Biochemist: The target is a type II toxin-antitoxin system RelE/ParE family toxin from Butyricimonas: MRVEWSDEAWKLLDNILQECENRFGKKNVEKFLGRVKRCNQSLVGNPYMGKLEPLLEYLPLSLRTFVLHPYYKIVYYVNEFEDCIYVITLWDSRRDPEEYVKELFDEKKD

The starting minibinder is: MHIQLHILELLIRFFRKQLKKLRAERRAAKKGSAEHRRLSAMIEQTKQELVALKASRRKVKAAMQQ

The predicted pose of the binder on its target:
Amino acid sequence: MRVEWSDEAWKLLDNILQECENRFGKKNVEKFLGRVKRCNQSLVGNPYMGKLEPLLEYLPLSLRTFVLHPYYKIVYYVNEFEDCIYVITLWDSRRDPEEYVKELFDEKKD
Amino acid sequence: MHIQLHILELLIRFFRKQLKKLRAERRAAKKGSAEHRRLSAMIEQTKQELVALKASRRKVKAAMQQ
Repeated sequence: MRVEWSDEAWKLLDNILQECENRFGKKNVEKFLGRVKRCNQSLVGNPYMGKLEPLLEYLPLSLRTFVLHPYYKIVYYVNEFEDCIYVITLWDSRRDPEEYVKELFDEKKD
Repeated sequence: MHIQLHILELLIRFFRKQLKKLRAERRAAKKGSAEHRRLSAMIEQTKQELVALKASRRKVKAAMQQ
């Protein structure tokens, strides 16, 4: 079982790491990357440990969330046929998921 | 509804890129090999996921119009 991160998930991670370095320095970036590594290892060992997300239950895919950091969850999908876990995006754990999605649809993000 | 549309767009974009990558890998694999057969199965599964996702996107967009 391998873990693949989407381009969107990588972009969000990169933004988080840049902000982390700017505010807290390289040691904290290394700690965060350690969390990402352990997250990938945990998912390989137990792909279904993440929670099924009720807001996403109407999708044709079963999306799960897993806590990466107190501030962030990953949203991922298990493809048993391909023997692969796809990390689709990251969610800010401090926000209501509906409020977060409303901001993503807000045209003011220009 | 809005979270469903956003995630659907992310998923569709993701699987389109995966399909392109898988087709390139299959072109490089020897015809008749186990790897070529494996890639063909993965391509077919990815195509079917895209069809289902696009159908769901149509339903979500239609519901938003009402």

Where do they meet?

Structural biologist: All structures and outcomes here are computed, not measured. Binder helix 1 lies along target L55, L56, L59, Y77, Y86, I88, V101 and F105, while helix 2 reaches target P60, F81 and E82. Each step alters the parent, the best binder so far.

Biochemist: Are I3→Y, I7→W, M42→L and L53→W together expected to keep, gain or lose binding?

Structural biologist: Likely to lose it. Binder I3 rests against target L55 and V101, and I7 against target L56 and L59. Large rings may crowd these spots, but the variant has no reliable placement to confirm that.

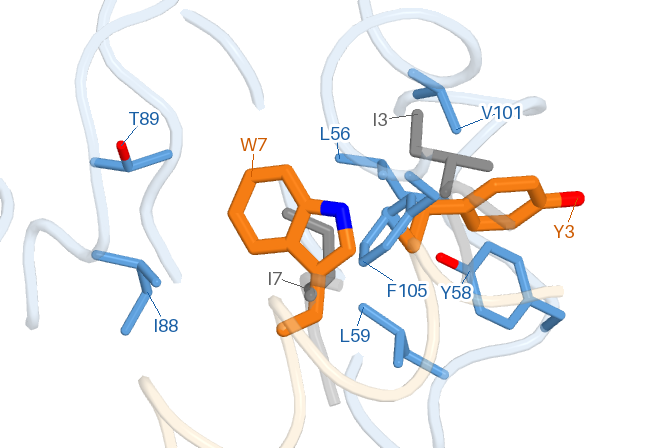
I7→W and I3→Y, old side chains gray and new orange, near target L56, L59 and V101 in blue. Only one of the repeated predictions is pictured each time, with dashes for its possible hydrogen bonds; the text goes by what most predictions agree on, which may be fewer bonds.

Biochemist: What is the expected affinity change for I7→V, L11→H and E49→Q?

Structural biologist: A decrease. Binder L11 covers target L59 and I88. The variant's position is uncertain, but polar histidine beside a shortened residue 7 may cover that greasy surface poorly.

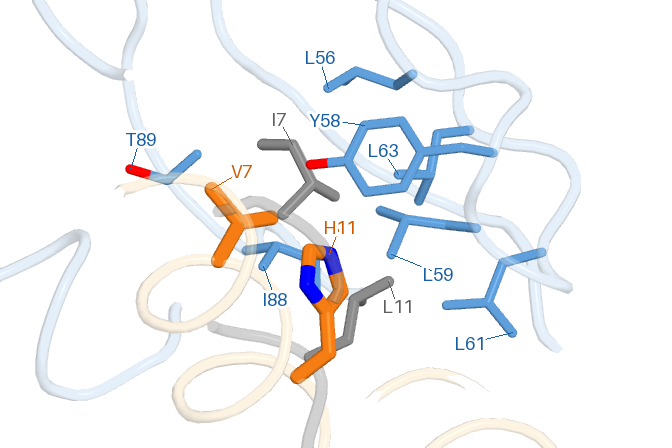
L11→H and I7→V beside target L56, L59 and I88.

Biochemist: Give me a call on L8→F, F14→V, K17→H and E49→S: keep, cut or indifferent?

Structural biologist: Cut; predicted binding worsens. No clear complex emerges. Binder K17's salt bridge to target D7 and E49's hydrogen bond to target Y77 are plausible casualties.

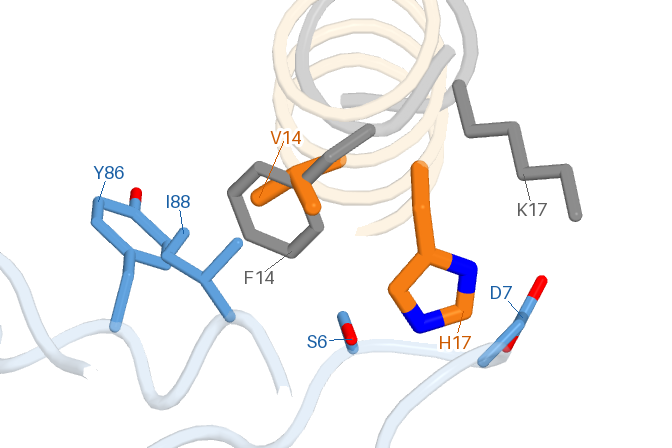
F14→V and K17→H with target D7, Y86 and I88.

Biochemist: Will the variant with H6→E, F15→D, E49→R and S56→N bind worse?

Structural biologist: No, about equally in the prediction, so the parent stays. Binder residue 6 lets go of target F105, and D15 only grazes target Y77. Binder residue 49 swaps its hydrogen bond for contact with target L61, perhaps replacing cover that F15 supplied.

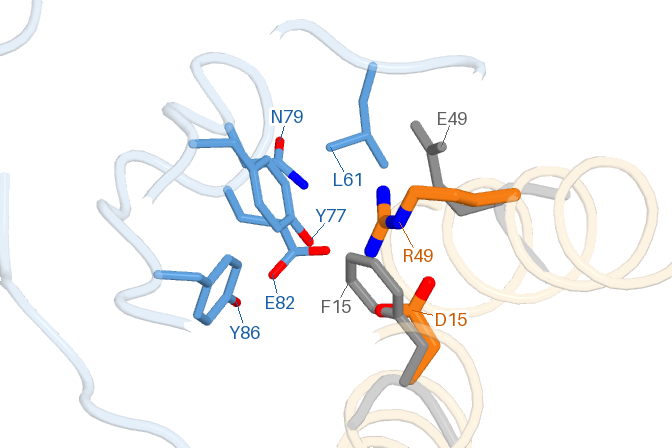
E49→R and F15→D near target L61 and Y77.

Biochemist: Would F14→N hurt how this binder sticks?

Structural biologist: No, it is predicted to help, and it carries forward. Phenylalanine lies against target S6, Y86 and I88; the smaller, polar asparagine keeps I88 and hydrogen-bonds to target Y77. Helix 1 seems to resettle: binder I3 gains target P97 and a backbone hydrogen bond to target E98, and binder H6 reaches target V101.

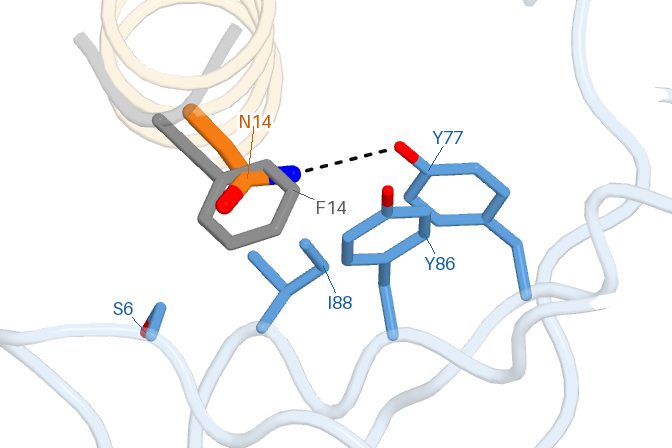
F14→N among target S6, Y77, Y86 and I88.

Biochemist: Should F15→E keep, gain or lose binding?

Structural biologist: It is expected to lose a great deal. Binder F15 leans on target L61 and Y77, and with glutamate no dependable arrangement appears. Burying a charge may be costly; aspartate was tolerated earlier, but in another parent and alongside a possibly compensating R49.

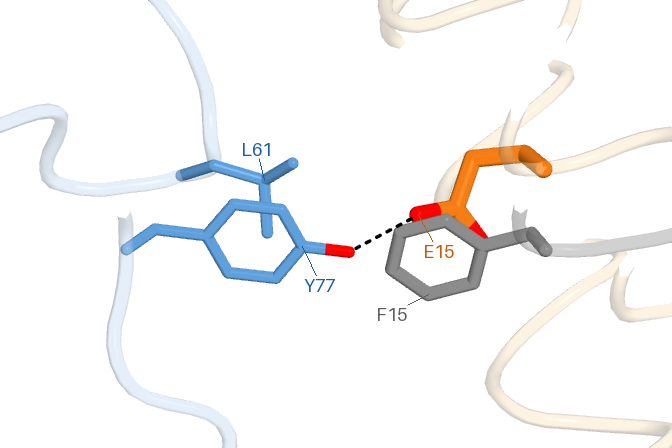
F15→E beside target L61 and Y77.

Biochemist: How is affinity expected to change with I3→L, F15→Y, L22→F and E49→Y?

Structural biologist: A large decrease. Binder I3 nestles among target W91, P97, E98 and V101, where leucine's different branching might fit badly. Without a trustworthy complex, the new aromatics are equally suspect.

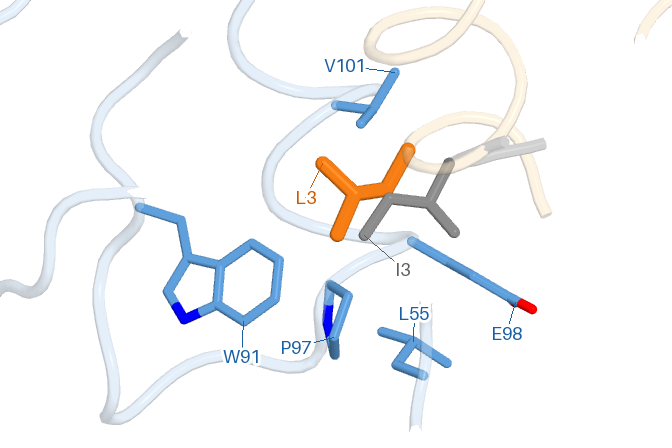
I3→L among target W91, P97, E98 and V101.

Biochemist: Keep, cut or indifferent on F15→H, K21→I and L53→V?

Structural biologist: Keep; modelled binding improves, making this the parent. The contacts don't explain why. Binder H15 only brushes target L61 and Y77, V53 loosens against target P60, and I21 drops the salt bridge to target E4, though it also removes a like-charge approach to target R2. Binder N14's hydrogen bond disappears too.

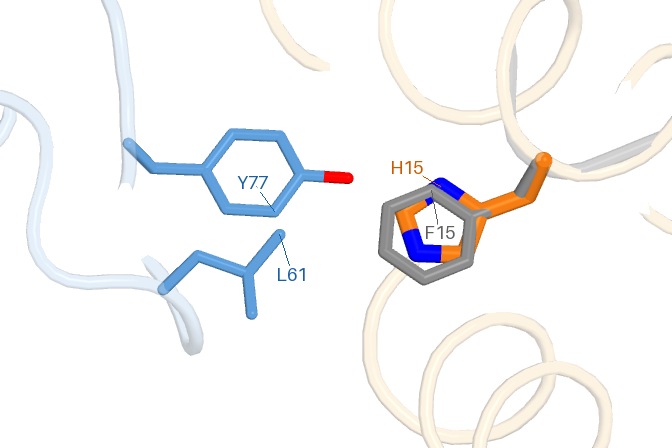
F15→H next to target L61 and Y77.

Biochemist: Are N14→S, Q18→Y, L22→A and V53→M going to make binding worse?

Structural biologist: Yes, far worse by prediction, with no settled placement. Binder Q18 hydrogen-bonds to target Y86, which a bulky tyrosine may not manage, and serine at 14 may fall short of target I88.

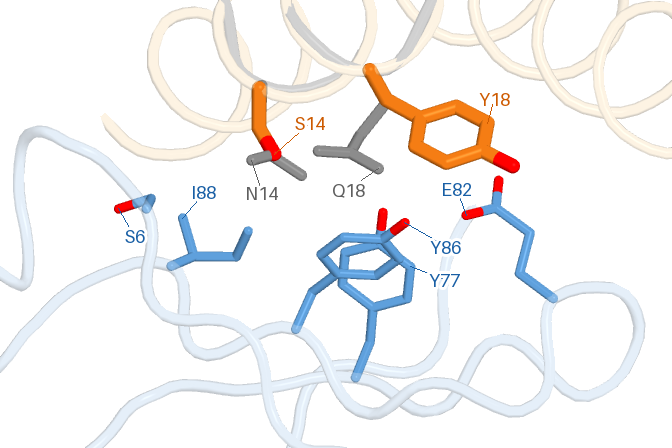
Q18→Y and N14→S, laid onto the parent's pose, near target Y86 and I88.

Biochemist: Would I21→K hurt?

Structural biologist: No, likely no real effect on predicted binding, and I21 stays. Lysine regains the salt bridge to target E4, and binder Q18 adds a hydrogen bond to target E82. Water competes for such pairings, perhaps explaining their small worth. This reversal suggests the earlier gain came from H15, V53 or both.

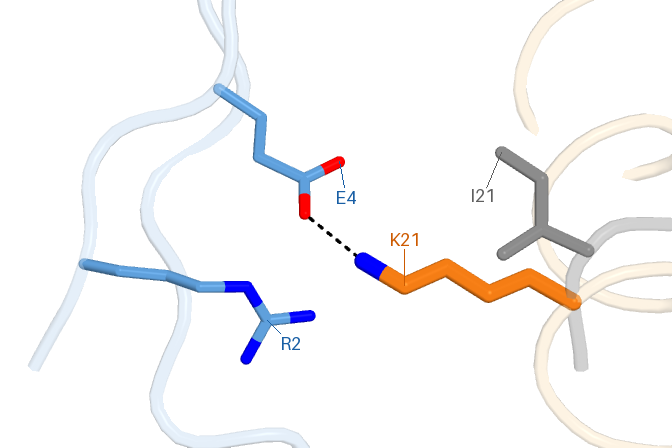
I21→K with target R2 and E4.

Biochemist: Do you expect I7→E, L8→Y, L11→V and Q45→I to keep, gain or lose binding?

Structural biologist: Likely to lose it heavily. Binder I7 sits against target L56, L59 and W91, an unwelcoming place for a carboxylate, while valine may not span L11's patch of target L61, Y77 and I88. That is inference, since the variant cannot be placed reliably.

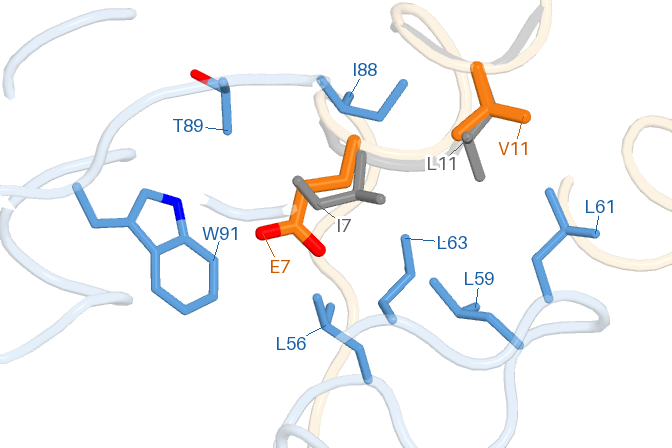
I7→E and L11→V, overlaid on the parent's pose, with target L56, L59, I88 and W91.

Biochemist: What affinity change is expected from Q4→Y, L11→I, M42→E and E49→Q?

Structural biologist: A steep decrease, leaving the complex undefined. Binder Q4's hydrogen bond to the backbone of target L55 may be lost, and glutamate at 42 could repel target E82, which methionine touches.

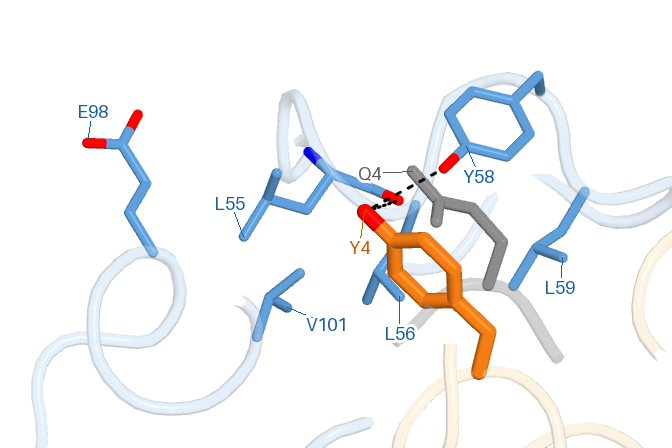
Q4→Y near target L55, Y58 and L59.

Biochemist: Your call on Q4→M, H6→I, L11→M and H15→F?

Structural biologist: Cut; computed binding worsens sharply, and no convincing fit remains. Methionine cannot copy Q4's hydrogen bond, and isoleucine reshapes H6's contact with target V101 and F105. Added greasiness is apparently not enough.

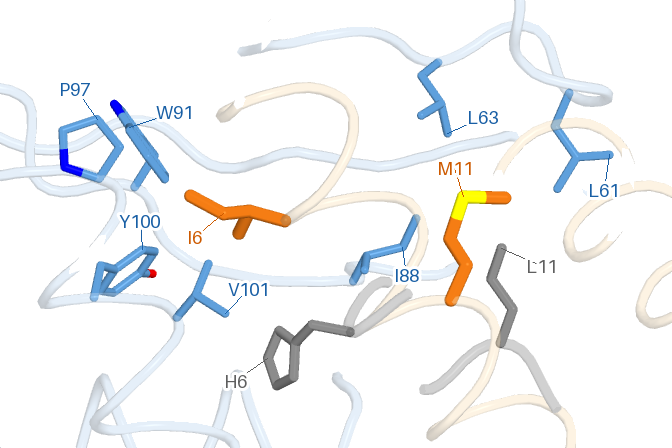
L11→M and H6→I with target L61, I88 and V101.

Biochemist: Will I3→V, H6→V, H15→E and Q45→P leave it binding worse?

Structural biologist: Yes, much worse, the prediction says. The geometry is unresolved, but glutamate at 15 has already fared badly alone, and proline could distort helix 2 where binder Q45 meets target F81.

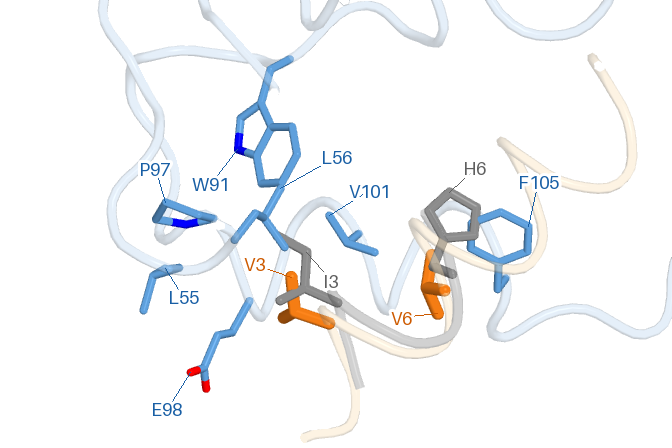
I3→V and H6→V near target W91, V101 and F105.

Biochemist: Would L8→K hurt the binder's grip?

Structural biologist: Yes, it's predicted to hurt badly. Binder L8 lies against target L59, and this substitution alone leaves no credible complex. A charged side chain probably spoils that leucine-to-leucine contact.

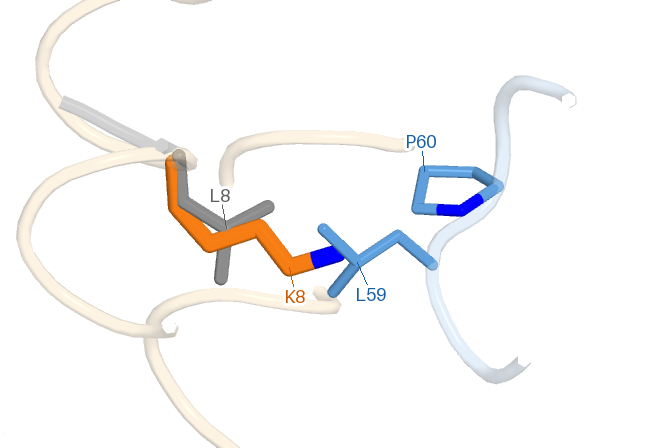
L8→K, superimposed on the parent's pose, beside target L59 and P60.

Biochemist: Are H2→M, I3→V, N14→V and T46→I expected to keep, gain or lose binding?

Structural biologist: Likely to gain it, and all are retained. Where binder H2 skimmed target E98, M2 lies against target K102 and F105. Binder V3 keeps isoleucine's neighbours without its backbone hydrogen bond, V14 shifts from target I88 to Y86, and I46 touches target E82 instead of hydrogen-bonding to it. Binder Q18's hydrogen bond moves from target Y86 to E82, and Q45 gains one to target N79. Better nonpolar coverage may be responsible, but no substitution is isolated. Both valines appeared in losing combinations, so a group's result need not condemn each member.

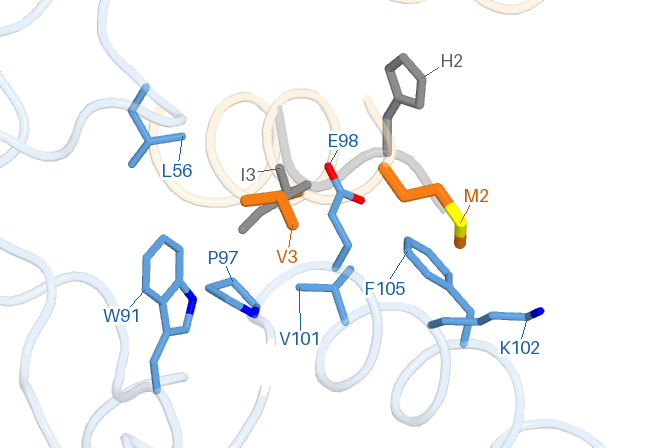
I3→V and H2→M among target W91, P97, K102 and F105.

Biochemist: Which design is best overall?

Structural biologist: That one, predicted to bind far better than the start, with a confidently modelled interface. It carries H2→M, I3→V, F14→V, F15→H, K21→I, T46→I and L53→V: MMVQLHILELLIRVHRKQLKILRAERRAAKKGSAEHRRLSAMIEQIKQELVAVKASRRKVKAAMQQ

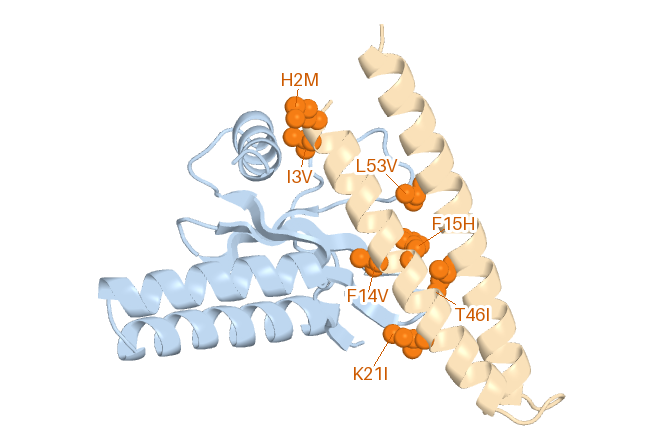
The final complex, target pale blue and binder pale orange, with side chains changed from the start as orange spheres.

Biochemist: So what does this target want from a binder?

Structural biologist: The predictions favor an aliphatic face on helix 1: binder I7, L8 and L11 over target L56, L59, L61, Y77 and I88, valine or isoleucine at 3 against target W91 and V101, and methionine at 2 by target F105. Position 14 does better with something smaller than phenylalanine, and 15 accepts histidine.

Around that face, the favored design keeps polar links from binder Q4, K17, Q18 and Q45 to the target's L55 backbone, D7, E82 and N79 respectively, while binder M42 and I46 cover the target's F81–E82 loop.

The clearest things to avoid are lysine at 8 and glutamate at 15. Large rings at 3 and 7, charge at 7, replacing L11 and proline in helix 2 also look unfavorable, though that evidence comes only from combined substitutions.